# A helical minibinder against a bacterial PemK-like protein

The starting design is an 83-residue minibinder that sets three helices against its target, a bacterial PemK-like protein. Every structure and binding outcome here is a computational prediction, and none comes from an assay.

Target sequence: MTTIQAGEFWVADIPFTSGEGSKKRPILVLWLDGNDLVAAVVTSAKPRTQTDVSLNDWVASGLRVASTVRLSRLDCLEQSLLLAKIGQVSESDAKRLKELWDLYVKPQF

Starting design: DSEQERRRFAVASRKFRRAADDYQAAIEAGASRAELERLFYRLSIYFSIVVFTLKNVPGYERDPVIMRAYRIQKDRYIRLKNQ

The predicted pose of the binder on its target:
């Protein structure tokens, strides 16, 4: 039984475009889809756009540094690429993410 | 950089097509309202991903192949949404 759930932060092993090697990076699981999932990129960089969300509760979520979720940087990943659970998004931060999703990410037509 | 973004668009487009095909097949099979709502939600998510991966491709507005692929998907999404 898979233990990955939506709302969790994970370290994911993302292959380079060249096909040689990979980069480990934090991601936020947005939803599961069979053996796949959709994730948003997590970065230590400060927010740059309206769809960047600076996490308020990053410490409680298990992140090592102040972190931003980039809702404009979505990726479709196989669940097997997720290496280690970091934690989960707080209820407060989840509300902020859902609000921005509805306002700016979801098709407006 | 550009190659990676184009690959992400291509992956998203394939998942969108599968989601659209599944939703359409469920309509034709007379699936329950709950199942249709589940499948449409999945379809809407993949359309959002198609849109965002497109926007990350440098120069996408000037690429007639990628823009045609996008317009076909958008038209299909709108048609299915209005079912």
């Amino acid at each position: 039984m898979t233990t990955i759930q939506a709302g969790e932060f994970w370290v994911a092993d993302i292959p380079f475009t060249s096909g040689e090697g990979s980069k480990k990076r934090p991601i936020l699981v947005l939803w599961l889809d069979g053996n796949d999932l959709v994730a948003a990129v997590v970065t230590s960089a400060k927010p740059r756009t309206q769809t960047d969300v600076s996490l308020n509760d990053w410490v409680a979520s298990g992140l090592r540094v102040a972190s931003t979720v980039r809702l404009s940087r979505l990726d479709c990943l196989e669940q097997s690429l997720l290496l280690a659970k970091i934690g989960q998004v707080s209820e407060s931060d989840a509300k902020r993410l859902k609000e921005l999703w509805d306002l700016y990410v979801k098709p407006q037509f | 950089d550009s190659e990676q973004e184009r690959r992400r668009f291509a992956v998203a487009s394939r998942k969108f097509r599968r989601a659209a095909d599944d939703y359409q097949a469920a309509i034709e099979a007379g699936a329950s309202r709950a199942e249709l709502e589940r499948l449409f939600y999945r379809l809407s998510i993949y359309f959002s991903i198609v849109v965002f991966t497109l926007k990350n491709v440098p120069g996408y507005e000037r690429d007639p192949v990628i823009m045609r692929a996008y317009r076909i998907q958008k038209d299909r999404y709108i048609r299915l949404k209005n079912q």

Helix 1 forms salt bridges with the target's Arg73, Asp75 and Asp36. Helix 2 crosses a largely hydrophobic target surface that includes Trp31, Val38, Leu74 and Trp101, while helix 3 gathers around the target's last residue, Phe109.

Each step makes one or more swaps in the binder and compares the variant with the incumbent, the best design so far.

## The charges of helix 1 and the face of helix 2

Step 1. Would the variant with p.Arg8Met, p.Ile49Lys and p.Phe52Asp be predicted to bind more weakly than the starting design, or more strongly?

Result: More weakly, most likely. Binder Arg8 pairs with target Asp75, while binder Ile49 and Phe52 cover mostly nonpolar surface. The variant has no reliable pose. Burying new charges is a plausible cost, though the swaps cannot be judged separately.

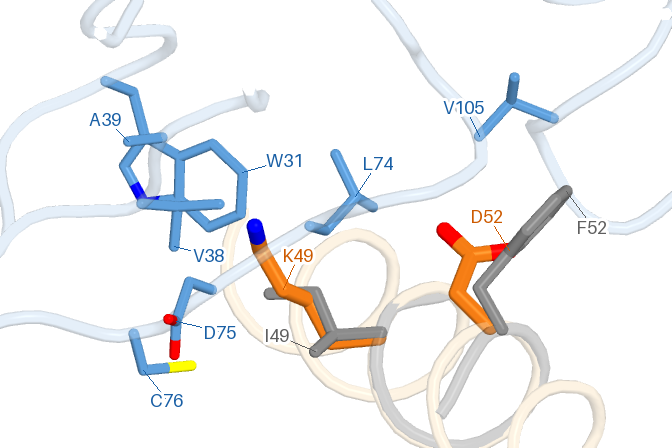
Swaps p.Ile49Lys and p.Phe52Asp laid onto the earlier pose, with old side chains gray, new ones orange, and target residues including Val38, Leu74 and Val105 blue. Here and below, any dashes link polar atoms that lie close in one sampled model; only those that persist from model to model count as bonds in the text.

Step 2. What is the computed binding outcome of p.Glu5Gln?

Result: A reduction. Binder Glu5 forms a salt bridge with target Arg73, and glutamine keeps the shape without the charge. The new contacts are uncertain, but the loss suggests that this charge matters.

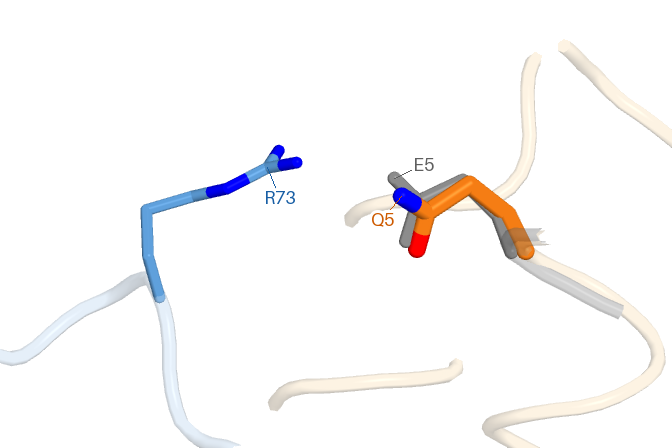
Swap p.Glu5Gln laid onto the earlier pose beside target Arg73.

Step 3. Would p.Glu37Gln, p.Phe52Val and p.Lys74Arg tighten or loosen the modelled grip?

Result: Loosen it. In the incumbent, binder Glu37 has no lasting partner, Phe52 meets target Ser72 and Val105, and binder Lys74 lies against target Phe109. The variant cannot be placed reliably, so contacts cannot assign the blame.

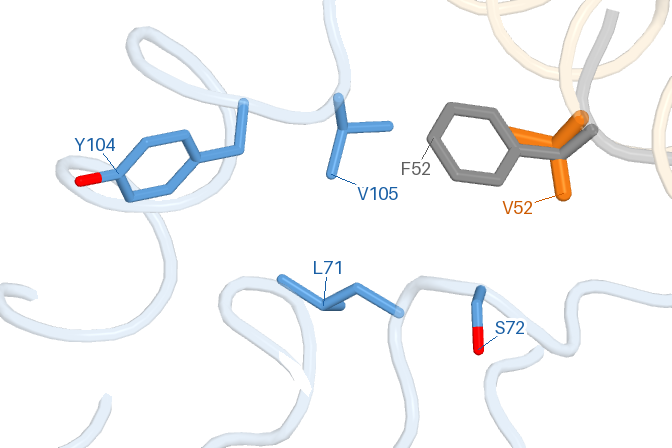
Swap p.Phe52Val near target Ser72 and Val105.

Step 4. Do p.Glu3Leu and p.Phe52Tyr leave the target bound more firmly in the prediction?

Result: No, less firmly. Binder Glu3 touches target Thr17, and tyrosine adds a hydroxyl to the ring beside target Ser72 and Val105. Crowding is possible, but there is no dependable pose to show it.

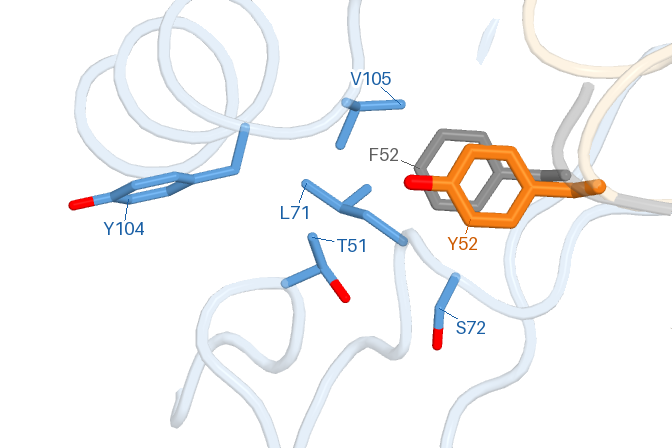
Swap p.Phe52Tyr near target Ser72, Tyr104 and Val105.

Step 5. Would p.Phe52Val alone give weaker or stronger predicted binding?

Result: Far stronger, most likely, and this becomes the incumbent. Valine keeps the contact with target Ser72 and trades target Val105 for Leu74. A compact side chain probably lets helix 2 seat better. The same swap is part of step 3, so that loss seems to depend on its companions.

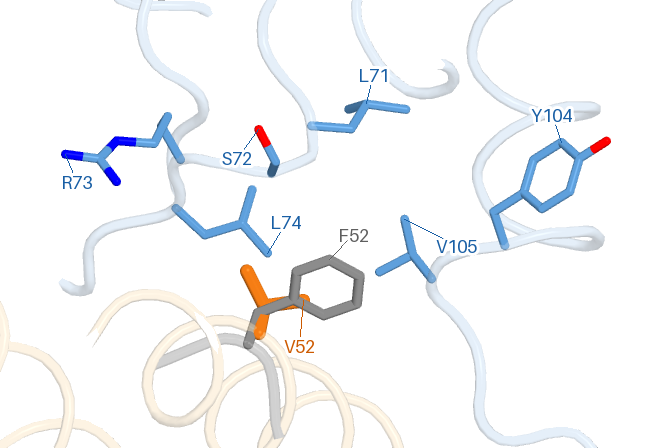
Swap p.Phe52Val among target Ser72, Leu74 and Val105.

Step 6. What does p.Tyr46Ser do to predicted binding?

Result: A large reduction. Binder Tyr46 rests against target Trp31, Asp33 and Cys76, and hydrogen-bonds to that aspartate. The variant's placement is unresolved, but serine, despite its hydroxyl, is presumably too short for either job.

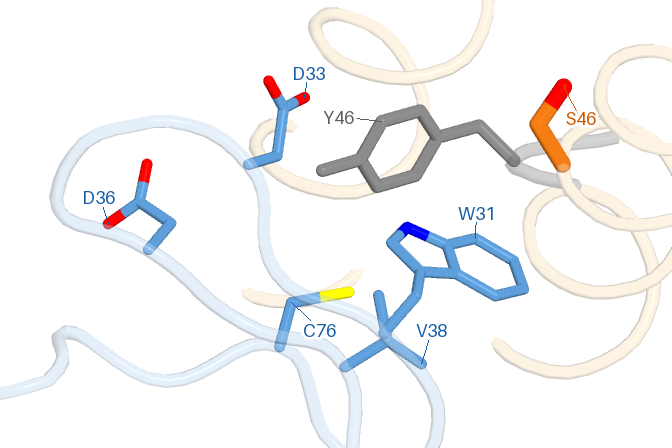
Swap p.Tyr46Ser facing target Trp31, Asp33 and Cys76.

Step 7. Is p.Asn56Tyr expected to tighten or loosen the grip?

Result: Loosen it greatly. Binder Asn56 hydrogen-bonds to the backbone of target Ser72 and lies against target Arg73. No trustworthy pose emerges with tyrosine, whose rigid ring may fit this polar site poorly.

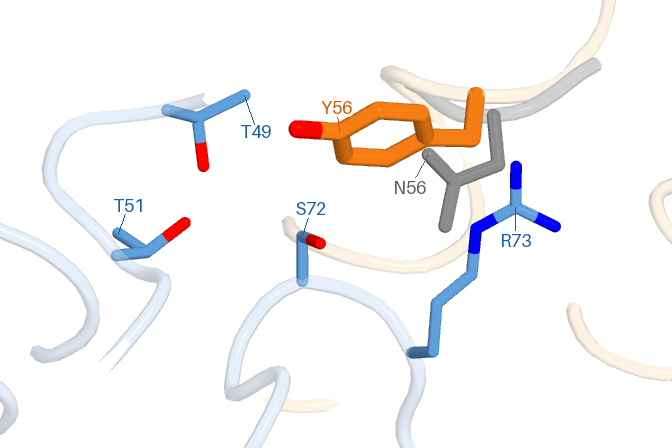
Swap p.Asn56Tyr beside target Ser72 and Arg73.

Step 8. Does p.Ser48Thr leave the target more firmly held in the model?

Result: Yes, more firmly, and the swap is carried forward. Serine touches only target Trp101, whereas threonine also reaches target Val105 and Pro107. Its extra methyl group appears to fill a hydrophobic recess, outweighing a lost contact between binder Ile49 and target Cys76.

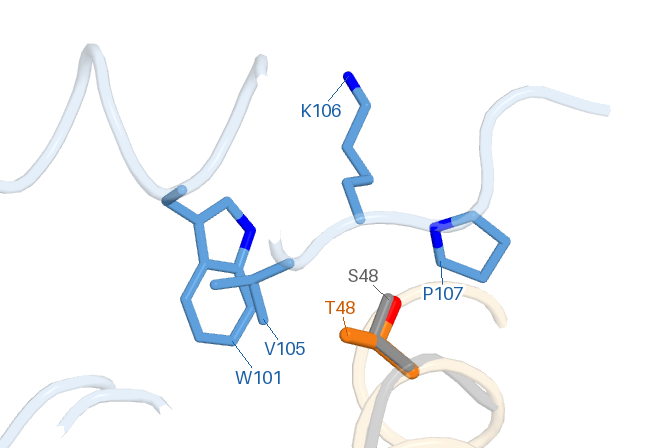
Swap p.Ser48Thr among target Trp101, Val105 and Pro107.

## Around the target's Thr17, Arg73 and Asp75

Step 9. Would p.Glu5Asp, p.Arg7Pro and p.Tyr77Glu make computed binding weaker or stronger?

Result: Far weaker, most likely. The incumbent's Glu5 and Arg7 pair with target Arg73 and Asp75 respectively, and its Tyr77 meets target Phe109. The variant has no settled pose. Proline removes a charge and tends to break helices, making it a reasonable but unproven suspect.

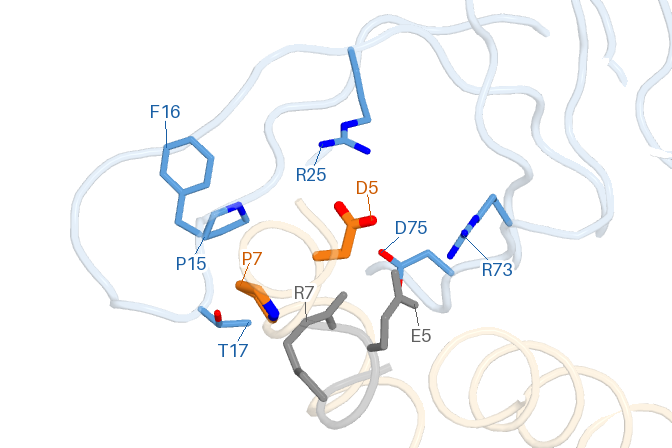
Swaps p.Arg7Pro and p.Glu5Asp laid onto the earlier pose near target Thr17, Arg73 and Asp75.

Step 10. What is the predicted binding outcome of p.Asn56Phe?

Result: A large reduction. Phenylalanine touches target Ser72 and Arg73, and binder Ile49 regains target Cys76, but asparagine's hydrogen bond is gone. Contact alone seems a poor substitute for a well-placed polar group.

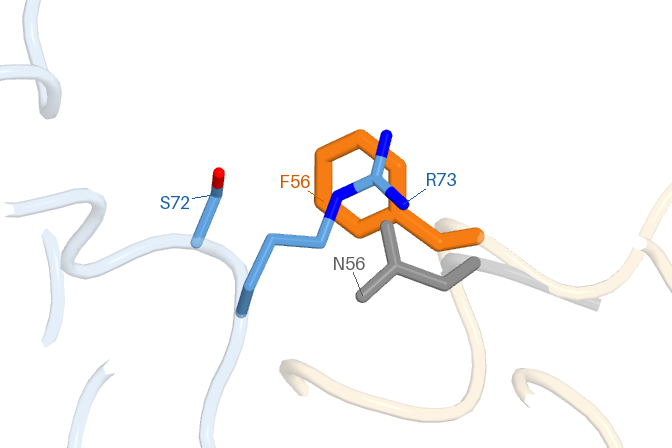
Swap p.Asn56Phe beside target Ser72 and Arg73.

Step 11. Would p.Asn56Phe together with p.Glu3Ser and p.Arg7His tighten or loosen the modelled grip?

Result: Loosen it greatly. Binder Ser3 gains a hydrogen bond to target Thr17, and binder His7 touches that threonine but lacks arginine's salt bridge to target Asp75. Position 56 again loses its hydrogen bond, and step 10 suggests that this swap could suffice for the drop.

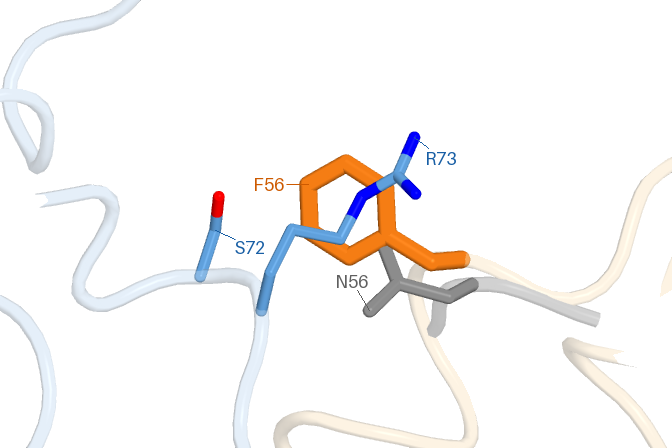
Swap p.Asn56Phe in the combined variant, with target Ser72 and Arg73.

Step 12. Are p.Glu3Ala and p.Arg8Lys predicted to leave the target bound more firmly?

Result: Yes, more firmly, and both join the incumbent. Alanine preserves the contact with target Thr17. Lysine still touches target Asp75, without the salt bridge, and avoids arginine's close approach to the positive target Arg25. Less repulsion may explain the gain, although neither swap is tested alone.

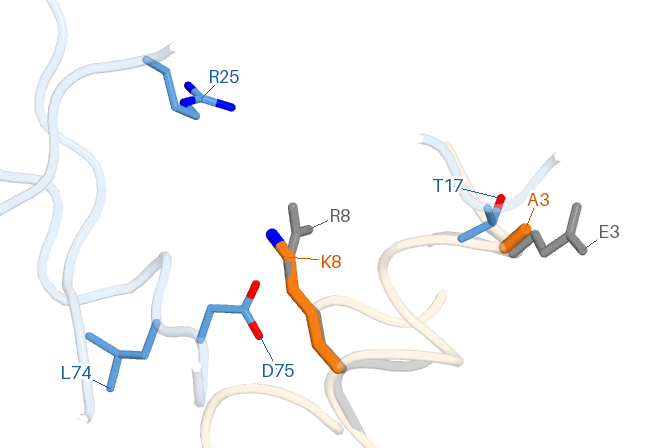
Swaps p.Arg8Lys and p.Glu3Ala near target Thr17, Arg25 and Asp75.

## The target's strands and neighbouring loops

Step 13. Would p.Glu5Leu, p.Tyr46Met and p.Ile49Phe give weaker or stronger predicted binding?

Result: Far weaker, most likely. Binder position 5 only grazes target Arg73, before and after. Phenylalanine adds target Asp75 and Cys76 to isoleucine's contacts, but methionine loses target Trp31, Cys76 and the hydrogen bond to Asp33. Helix 1 also exchanges salt bridges and loses some contact with target Thr17. The new contacts apparently cannot repay the losses.

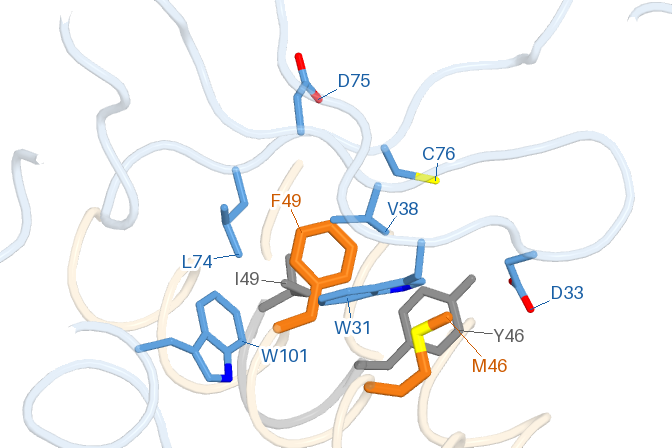
Swaps p.Ile49Phe and p.Tyr46Met against target Trp31, Asp33, Val38 and Leu74.

Step 14. What happens to computed binding with p.Asp1Ser, p.Gln4Phe and p.Tyr46Lys?

Result: A large reduction. Binder Asp1 has no steady partner, but Gln4 hydrogen-bonds to the backbone of target Pro15, which a phenylalanine side chain cannot do. Lysine removes the ring that meets target Trp31. Either could matter, and the variant's pose is too uncertain to decide.

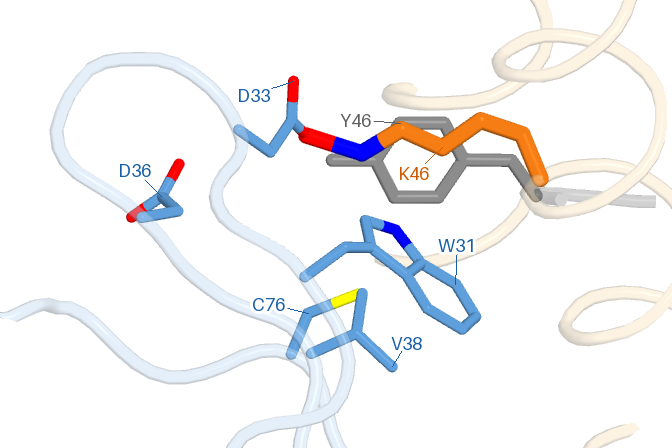
Swap p.Tyr46Lys facing target Trp31, Asp33 and Cys76.

Step 15. Would p.Glu5Asp, p.Ile49Val and p.Ile78Ser tighten or loosen the predicted grip?

Result: Tighten it, and all three are carried forward. Aspartate forms a salt bridge with target Arg73, which the incumbent's glutamate only brushes. Valine keeps target Val38 and Leu74. Binder positions 77 and 78 let go of target Phe109, and binder Tyr41 draws back from target Trp31. The salt bridge may outweigh these losses, but no variant isolates it.

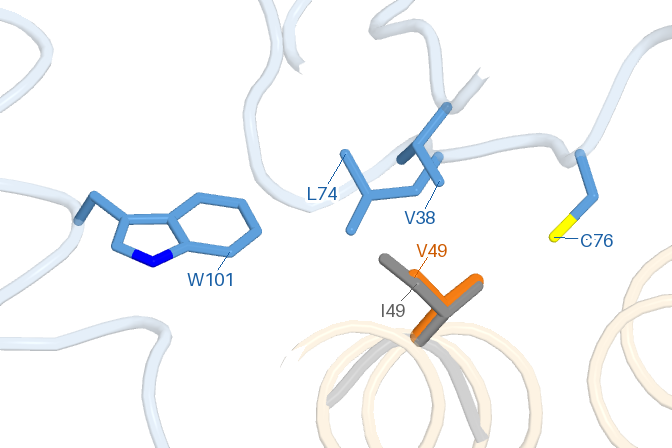
Swap p.Ile49Val beside target Val38 and Leu74.

Step 16. Does p.Asn56Gln leave the target bound more firmly in the model?

Result: No, about as firmly, so the incumbent keeps Asn56. Glutamine gives up the hydrogen bond to the backbone of target Ser72 and makes one to target Arg73, while touching both. One polar link seems to stand in for the other.

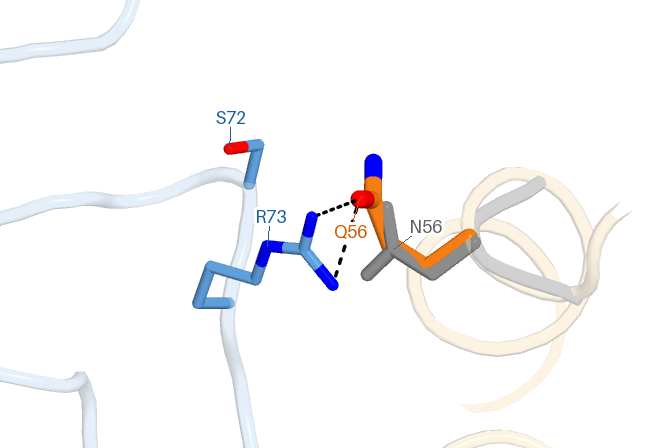
Swap p.Asn56Gln beside target Ser72 and Arg73.

Step 17. Would p.Gln4Tyr and p.Tyr41Trp make expected binding weaker or stronger?

Result: Weaker, most likely. Binder Tyr4 reaches target Ile14 and hydrogen-bonds to target Asp75, but forfeits glutamine's bond to target Pro15. Binder Arg7 loses its salt bridge, and Lys8 gains a bond to the backbone of target Leu74 while nearing the like charge of target Arg73. Either ring at binder position 41 only skims target Trp31, so the disturbance of helix 1 is the likelier cause.

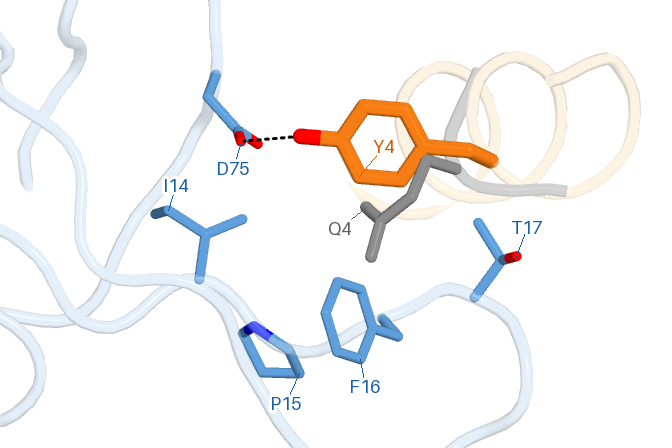
Swap p.Gln4Tyr among target Ile14, Pro15, Thr17 and Asp75.

Step 18. What is the predicted binding outcome of p.Lys8His and p.Val52Tyr?

Result: A large reduction. Histidine scarcely reaches lysine's partner, target Asp75, and binder Arg7 loses its salt bridge there. Tyrosine keeps valine's contacts, adding target Val105 and a hydrogen bond to the backbone of target Tyr104. Its bulk may shift the binder, in keeping with step 5, although histidine could share the blame.

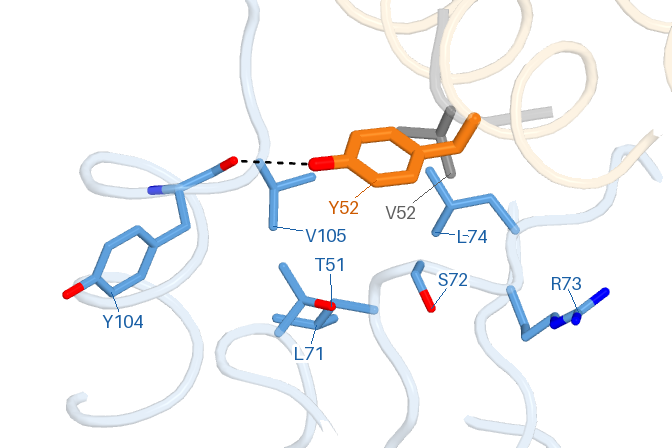
Swap p.Val52Tyr among target Ser72, Leu74, Tyr104 and Val105.

## The interface as a whole

The best design overall is the incumbent from step 15, predicted to bind far better than the start. It carries p.Glu3Ala, p.Glu5Asp, p.Arg8Lys, p.Ser48Thr, p.Ile49Val, p.Phe52Val and p.Ile78Ser, and its interface is modelled with confidence.

Final design: DSAQDRRKFAVASRKFRRAADDYQAAIEAGASRAELERLFYRLSIYFTVVVVTLKNVPGYERDPVIMRAYRIQKDRYSRLKNQ

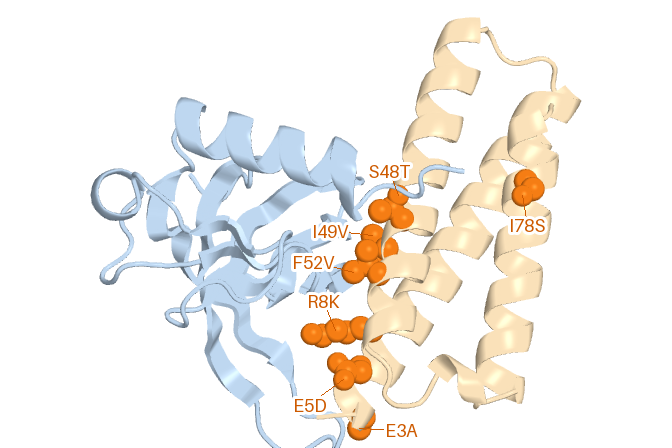
The whole final complex, with the target pale blue, the binder pale orange, and side chains that differ from the start as orange spheres.

What, then, does this target want from a binder? On helix 2, the predictions favor compact, branched side chains: Val52 against target Ser72 and Leu74, and binder Thr48 against target Trp101, Val105 and Pro107. Each is supported by a single swap, whereas binder Val49 is favored only in company. Position 46 appears to need tyrosine's ring and hydroxyl for target Trp31 and Asp33, and position 56 a hydrogen-bonding amide, either asparagine or glutamine.

On helix 1, where the evidence comes mostly from combined swaps, the predictions favor glutamine at position 4 for the backbone of target Pro15, an acid at 5 for target Arg73, and arginine at 7 with lysine at 8 beside target Asp75. Binder Phe47, Lys74 and Lys81 hold target Phe109, where some contact from helix 3 seems dispensable.

The predictions disfavor aromatic rings at binder positions 52 and 56, every tested replacement of Tyr46 and, less certainly, proline within helix 1 or charges on the hydrophobic face of helix 2. They favor side chains that fit and keep their polar partners over larger ones that merely touch more of the target.